Side-chain swaps in a minibinder against a phiE125 gp8 family protein

The target was a putative phiE125 gp8 family phage protein from Phreatobacter. Its binding site was a largely helical surface, mixing small, aromatic and charged side chains, with adjoining strands and loops. A 63-residue minibinder lay against it with two helices.

Target sequence: MSLIQTAPPAGEPLGLADLKAFLRLDGVEEDALVLSTAAAARAHLEAMTGRLFLRQGWRILRDAFPPTGRLTLPIGPILSLDAVTVAGEGGPVALAVDRFLLDGTAAPPRLAWRAGSMPQPAIPLAGIALDVTAGFGTAEDVPPSLLQALRLLTAHWFENRALIAVGHEVAVIPRMVEDLVAPFIMRRIA

Starting binder sequence: ESSEKLEELFLMFVKLLAKYLKRFEESDDEDDRERSEIPIIQIANIMRNFEELLEEEERKKKQ

Predicted starting complex, target first:
């Protein structure tokens, strides 16, 4: 696997009170169900779009620096490039971050360096680690349409969890959720 | 809101995790494969803590 979460977000993009008001729930008996469903729905939307809701840390593994001097990243927005590490014969070697130019808000995010200027790792697989801080920021920084998609998907899965558990197709992602996230889907150009 | 509802949610997570593992292993789209790592990690973490959530709900009911 090429992605490692190095620092989880401080919480979830929607608070329990918001979710319960949306679901029209009273009392506290289903709080664990709601929170767990919302966490799964958030992870799903992050996978669909490549956009992470809240600020969090990730390590992105690659085999080599492309000769083009360019690399697209699978997740974003990228708030900062925190470290670049290359596997040397004696262990990991840190590269100065200021050798890289980051376009962290592009879709997909882009990393650039002077072509041919980077060392290649001593191992053939996963010898480059890019440590990034990624996500929109705090909950207030998340686009409102993504928060609405999260509410809708959470409600859909919460209300239909028995059908999903047995694999029933009716529990597929609602069209309104797809429409809300469509502008944010990041596609790598071949 | 019973233990039955918690069991249904757990089974939903099992199904979702299996779906993303299949996409990770089999998808022809490189972006689908790589991004499937996100829900694999996150849903596995939710499931790992799930027994703790069930125990807490039981303790609340006894009080």
């Amino acid at each position: 696997m090429s992605l490692i979460q190095t620092a989880p977000p401080a919480g979830e993009p929607l608070g329990l009170a918001d979710l319960k008001a949306f679901l029209r729930l009273d009392g506290v008996e289903e709080d664990a169900l709601v929170l767990s469903t919302a966490a799964a729905a958030r992870a799903h939307l992050e996978a669909m779009t490549g956009r992470l809701f809240l600020r969090q840390g990730w390590r992105i593994l690659r085999d080599a620096f492309p000769p083009t001097g360019r690399l697209t990243l699978p997740i974003g927005p990228i708030l900062s490039l925190d470290a670049v590490t290359v596997a040397g014969e004696g262990g990991p070697v840190a590269l100065a971050v200021d050798r890289f130019l980051l376009d962290g808000t592009a879709a997909p995010p882009r990393l650039a360096w002077r072509a041919g200027s980077m060392p290649q790792p001593a191992i053939p697989l996963a010898g480059i680690a890019l440590d990034v801080t990624a996500g929109f920021g705090t909950a207030e920084d998340v686009p409102p349409s993504l928060l609405q998609a999260l509410r809708l998907l959470t409600a859909h899965w919460f209300e239909n969890r028995a059908l999903i558990a047995v694999g029933h197709e009716v529990a597929v992602i609602p069209r309104m959720v797809e429409d809300l996230v469509a502008p944010f889907i990041m596609r790598r150009i071949a | 809101e019973s233990s039955e509802k918690l069991e249904e949610l757990f089974l939903m997570f099992v199904k979702l995790l299996a779906k993303y593992l299949k996409r990770f292993e089999e998808s022809d789209d490189e972006d689908d494969r790589e991004r499937s790592e996100i829900p694999i990690i996150q849903i596995a973490n939710i499931m790992r803590n799930f027994e703790e959530l069930l125990e807490e709900e039981e303790r609340k009911k006894k009080q």

All structures and binding outcomes described here were computed rather than measured. Each candidate was made from, and compared with, the best design so far, called the baseline.

1. E1N/E34R changed the binder's first residue, which had no stable target contact, and E34 in helix 2, which hydrogen-bonded to target S2, touched L3 and P74, and formed a salt bridge with R62. Predicted affinity was far lower, and the binder could not be placed reliably. Repulsion between the new arginine and target R62 was plausible, although neither swap was tested alone.

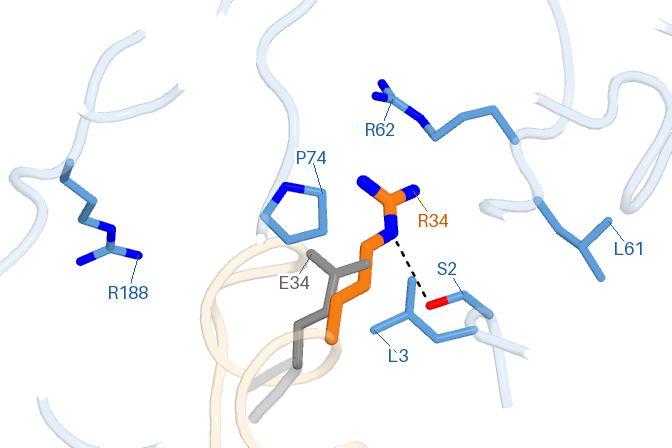
E34R near target S2, L3, R62 and P74, with the old side chain gray, the new one orange and target residues blue. Only one of the repeated predictions is pictured each time, with dashes for its possible hydrogen bonds; some don't hold up in repeat predictions, and the text doesn't count them.

2. E37Y/Q42I replaced a glutamate that hydrogen-bonded to target S2 and L3 and a glutamine resting on target A43. The modelled interface probably deteriorated. Y37 lay against target L3 and W58 without those hydrogen bonds, while I42 touched target A39 and A43. The new nonpolar contacts apparently brought no net benefit.

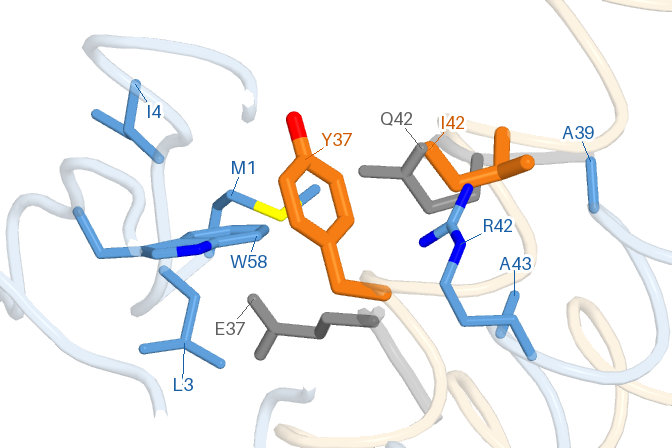
E37Y/Q42I with target L3, A39, A43 and W58.

3. F13Q removed a helix 1 ring that covered target S36 and A40. The swap was predicted to weaken binding. Glutamine only grazed target A40, suggesting that this patch of small residues needed a bulky, nonpolar partner.

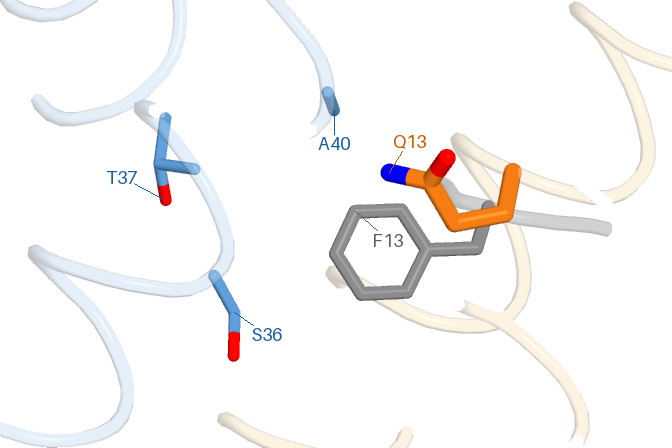
F13Q beside target S36, T37 and A40.

4. R35E reversed the charge of a helix 2 residue that lay against target A47, G50 and M186 and hydrogen-bonded to the backbone of P74 and M186. It was predicted to destabilize the complex severely, and no dependable binding arrangement emerged. Glutamate cannot donate hydrogen bonds to backbone carbonyls, which probably contributed.

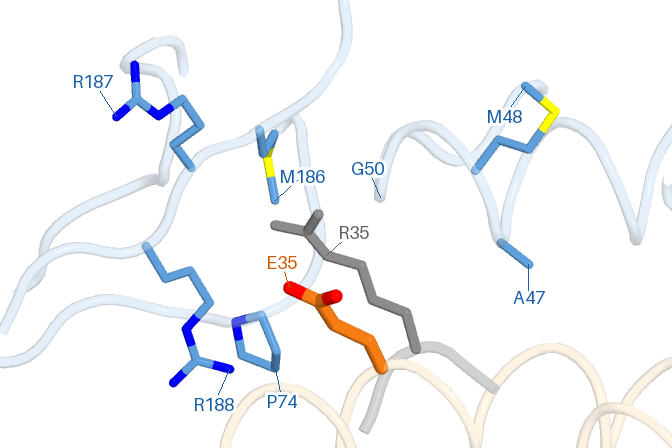
R35E with target A47, G50, P74 and M186.

5. I43D put an acid in place of a helix 2 isoleucine that only brushed target A40. Predicted affinity fell sharply, and the binder's placement became uncertain. So marginal a contact did not explain the result; a partly buried charge may have disturbed the binder itself.

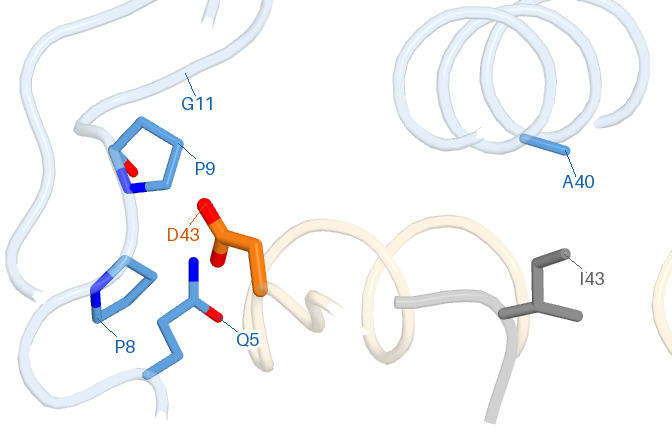
I43D laid onto the baseline's pose, with target Q5, P8, P9 and A40.

6. E37L exchanged the glutamate that touched target M1, S2 and L3, hydrogen-bonding to S2 and L3. The modelled interface improved, and this candidate became the baseline. Leucine rested on target L3, while binder I38 gained contact with target A43 and binder Q42 with target A39. A compact hydrophobic side chain may have suited this spot by avoiding the cost of stripping water from a charge.

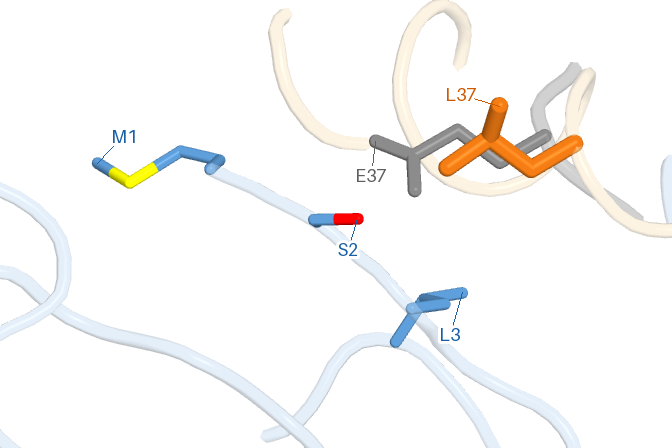
E37L beside target M1, S2 and L3.

7. M12L altered the helix 1 methionine nestled against target W157, R161 and I164. It was predicted to weaken binding greatly. Leucine kept target W157 and I164 but traded R161 for V170, and binder R35 lost its hold on target A47, G50 and P74. The branched side chain may have shifted the seating of the whole binder.

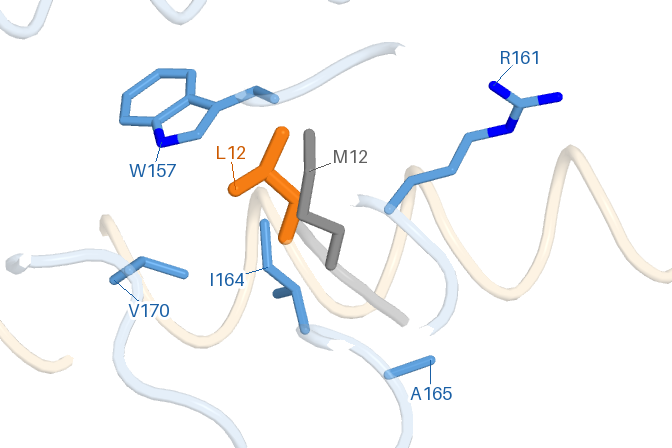
M12L among target W157, R161, I164 and V170.

8. E34Q/L53V neutralized the glutamate that touched target L3 and paired with R62, and shortened a leucine at the fringe of target A32 and S36. Predicted affinity was lower. Q34 met target S2 and L3 without the salt bridge, and V53 skimmed target A32. Either swap could have been responsible.

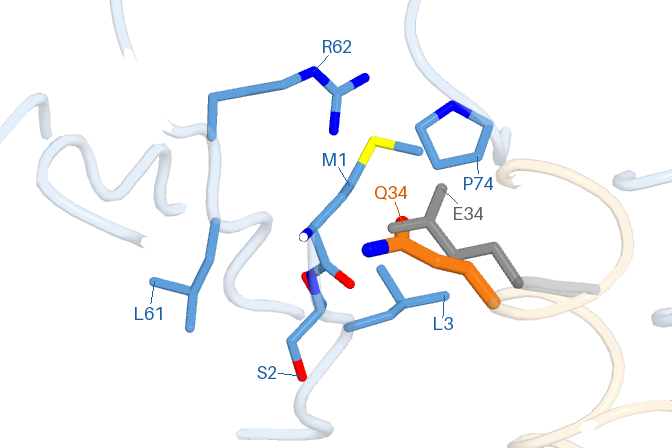
E34Q with target S2, L3 and R62.

9. L11I/K19Y/F50H changed a leucine on target A165, a lysine scarcely reaching target E169, and a phenylalanine with no lasting target contact. Together the swaps were predicted to stabilize the complex, and all were carried forward. I11 kept target A165, Y19 reached target A171, and H50 stayed off the interface. Binder K15 also gained hydrogen bonds to the backbone of target I164 and A165. Helix 1 perhaps sat better, but no single swap could be credited.

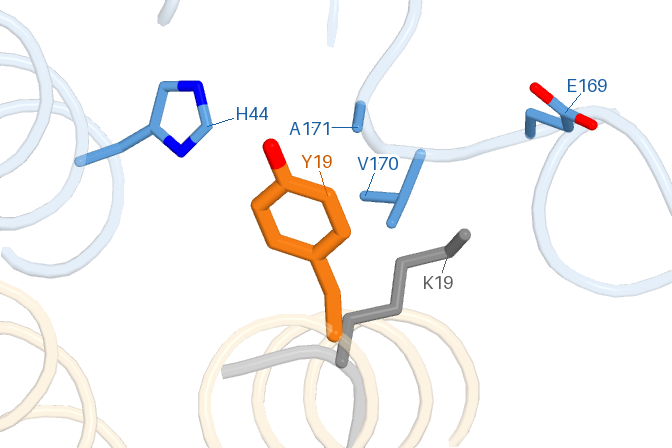
K19Y near target H44, E169, V170 and A171.

10. L6F enlarged a helix 1 residue that leaned on target L33. Predicted affinity was essentially unchanged, so the baseline stood. Phenylalanine touched the same residue, suggesting that extra bulk had little to offer here.

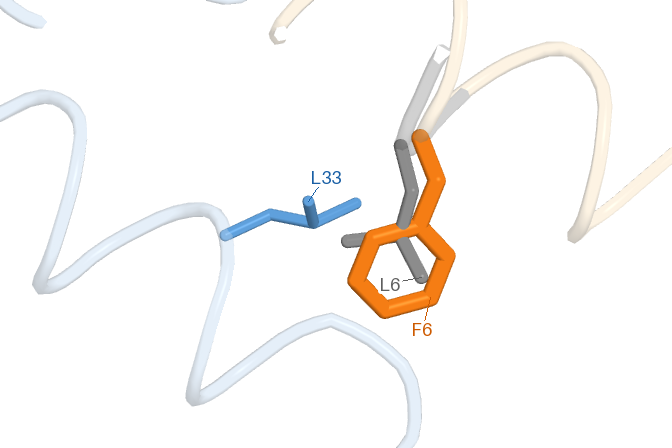
L6F beside target L33.

11. Y20N/R35M replaced a tyrosine that hydrogen-bonded to target H44 and touched A47, along with the arginine bonded to the target P74 backbone. The modelled interface deteriorated. N20 made no persistent contact, while M35 touched target G50 and I75 without the backbone bond. Both losses plausibly mattered, though their shares could not be separated.

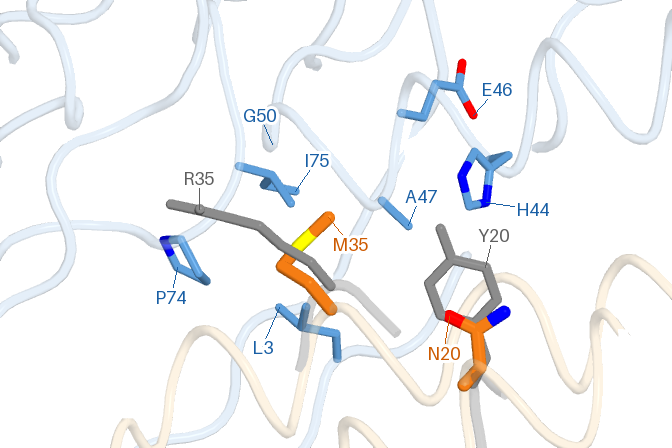
Y20N/R35M with target H44, A47, G50, P74 and I75.

12. R35H substituted a ring for the arginine contacting target A47, G50, P74 and M186. Predicted binding held about level, and the swap was not kept. Histidine lost target M186 but preserved contact with A47 and G50 and the bond to the P74 backbone. Packing combined with hydrogen-bond donation thus seemed more important than arginine itself.

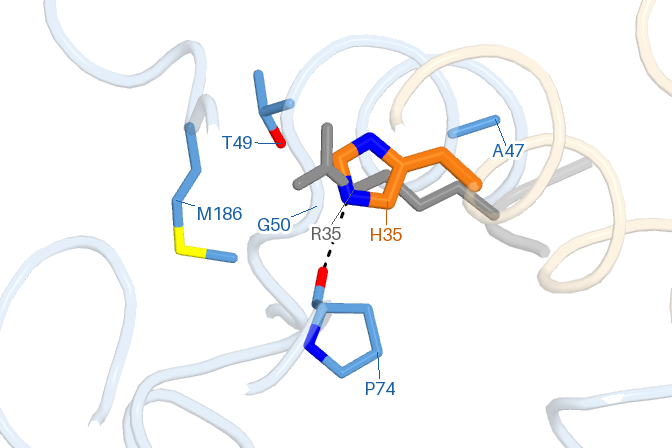
R35H with target A47, G50, P74 and M186.

13. E34A trimmed away the acid that lay on target L3 and paired with R62. The modelled interface was about as good as before, and the baseline remained. Alanine touched target M1, L3 and P74. The salt bridge appeared dispensable, making its loss alone an unlikely explanation for candidate 8.

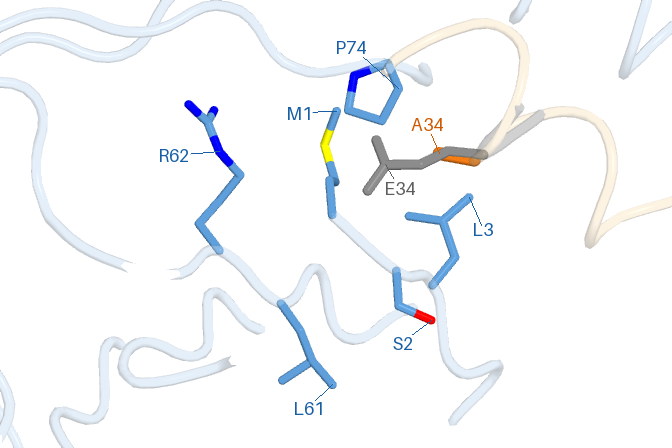
E34A near target M1, L3, R62 and P74.

14. K5I/L6A changed neighboring residues that both touched target L33; the lysine also formed a salt bridge with target E30 but sat close to the positive R161. The pair was predicted to strengthen binding and entered the baseline. I5 fitted against target E30, L33, F158 and R161, A6 retained target L33, and binder L9 gained target F158. Relief of charge repulsion and added hydrophobic contact were likely reasons, although the swaps were not separated.

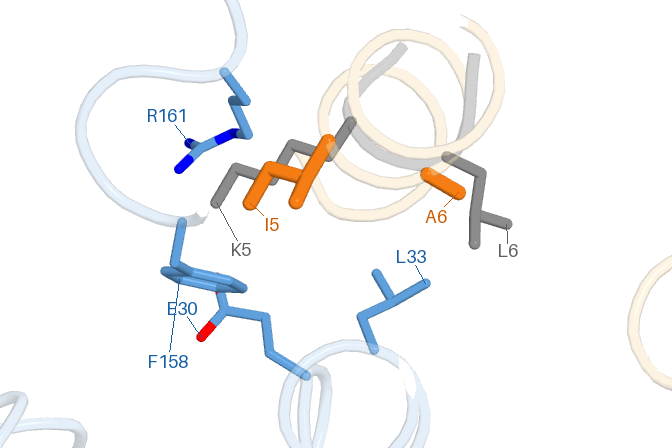
K5I/L6A with target E30, L33, F158 and R161.

15. M12L/R35Q altered the methionine on target W157 and I164 and the arginine bonded to the backbone of target P74 and M186. Predicted affinity was much lower. L12 again reached target V170; Q35 kept the bond to target P74 but lost the packing against A47, G50 and M186. Binder I5 also lost much of its contact. Given candidate 7, M12L might have sufficed to cause the decline.

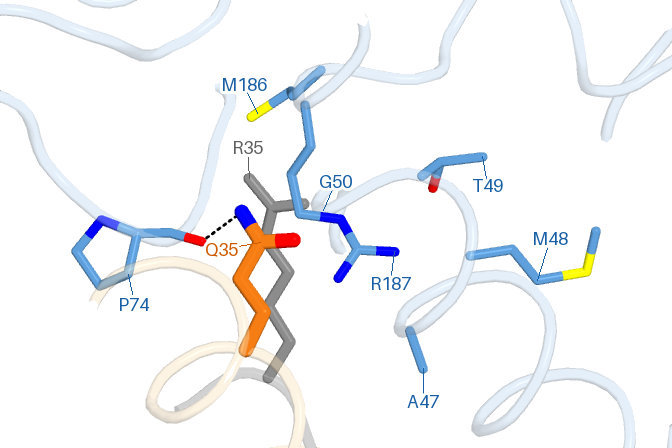
R35Q with target A47, G50, P74 and M186.

16. R35Q/I38M changed the same arginine and an isoleucine seated against target A43, E46 and W58. The modelled interface deteriorated markedly. Q35 made only glancing contacts, while M38 kept target W58 and moved toward L3 and I75. Distant binder I5 lost target E30, F158 and R161, suggesting that the disturbance spread across the interface.

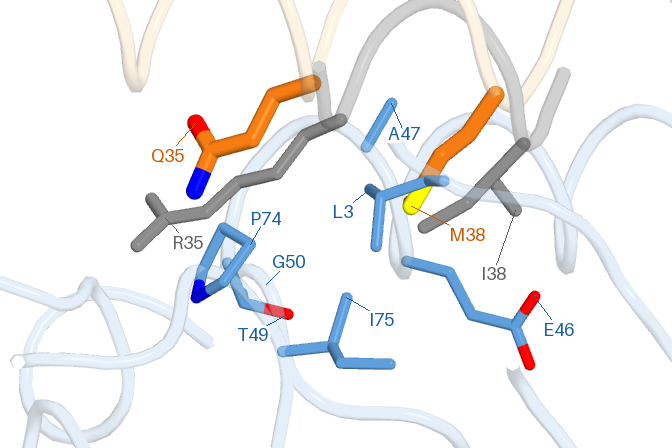
R35Q/I38M among target L3, E46, A47, G50, P74 and I75.

17. F13Q/R35Q replaced the ring covering target S36, T37 and A40 and the arginine lying over target A47 and G50. The combination was predicted to destabilize the complex greatly. Q13 hardly reached target S36, and Q35 merely brushed target P74. Both helices had probably lost an anchor, though R35Q was never examined alone.

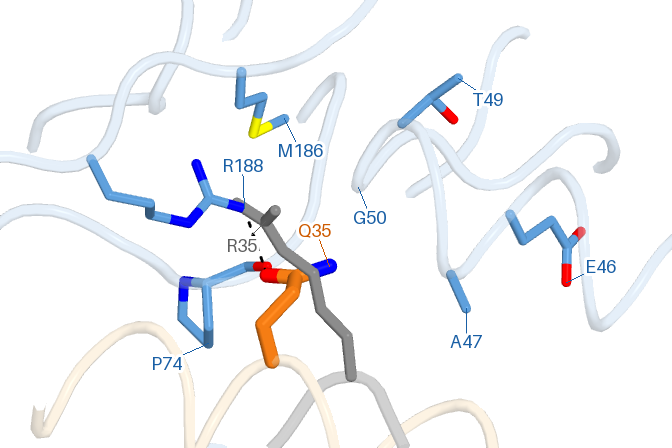
R35Q near target A47, G50, P74 and R188.

The best design was candidate 14, carrying K5I/L6A/L11I/K19Y/E37L/F50H. Its interface was modelled with confidence, and its predicted affinity was far higher than that of the starting binder.

Final binder sequence: ESSEIAEELFIMFVKLLAYYLKRFEESDDEDDRERSLIPIIQIANIMRNHEELLEEEERKKKQ

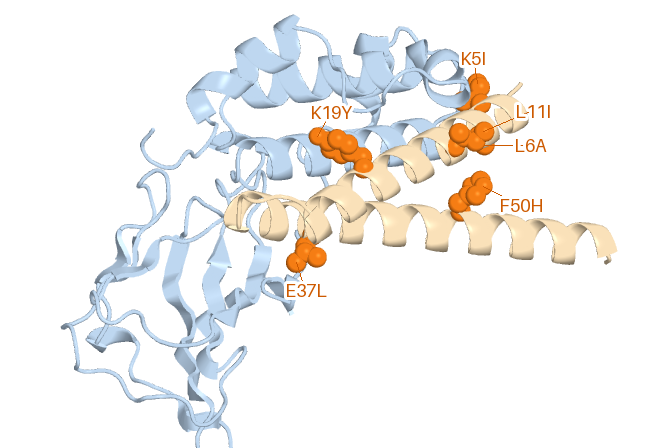
The final complex, with the target pale blue, the binder pale orange and side chains that differ from the start as orange spheres.

On binder helix 1, the predictions favored a largely hydrophobic face: unbranched M12 against target W157 and I164, and aromatic F13 over target S36, T37 and A40. Combined swaps also supported nonpolar I5 near target F158 and R161, Y19 on target A171, and Y20 hydrogen-bonded to target H44. Binder position 6 accepted nonpolar side chains both large and small.

On helix 2, they favored leucine at position 37 against target L3, and arginine or histidine at position 35, able both to cover target A47 and G50 and to bond to the P74 backbone. Binder position 34 accepted glutamate or alanine. The predictions argued against leucine at binder position 12, glutamine at 13 and acids at 35 or 43, and, on the evidence of combined swaps only, against arginine at 34 and glutamine at 35.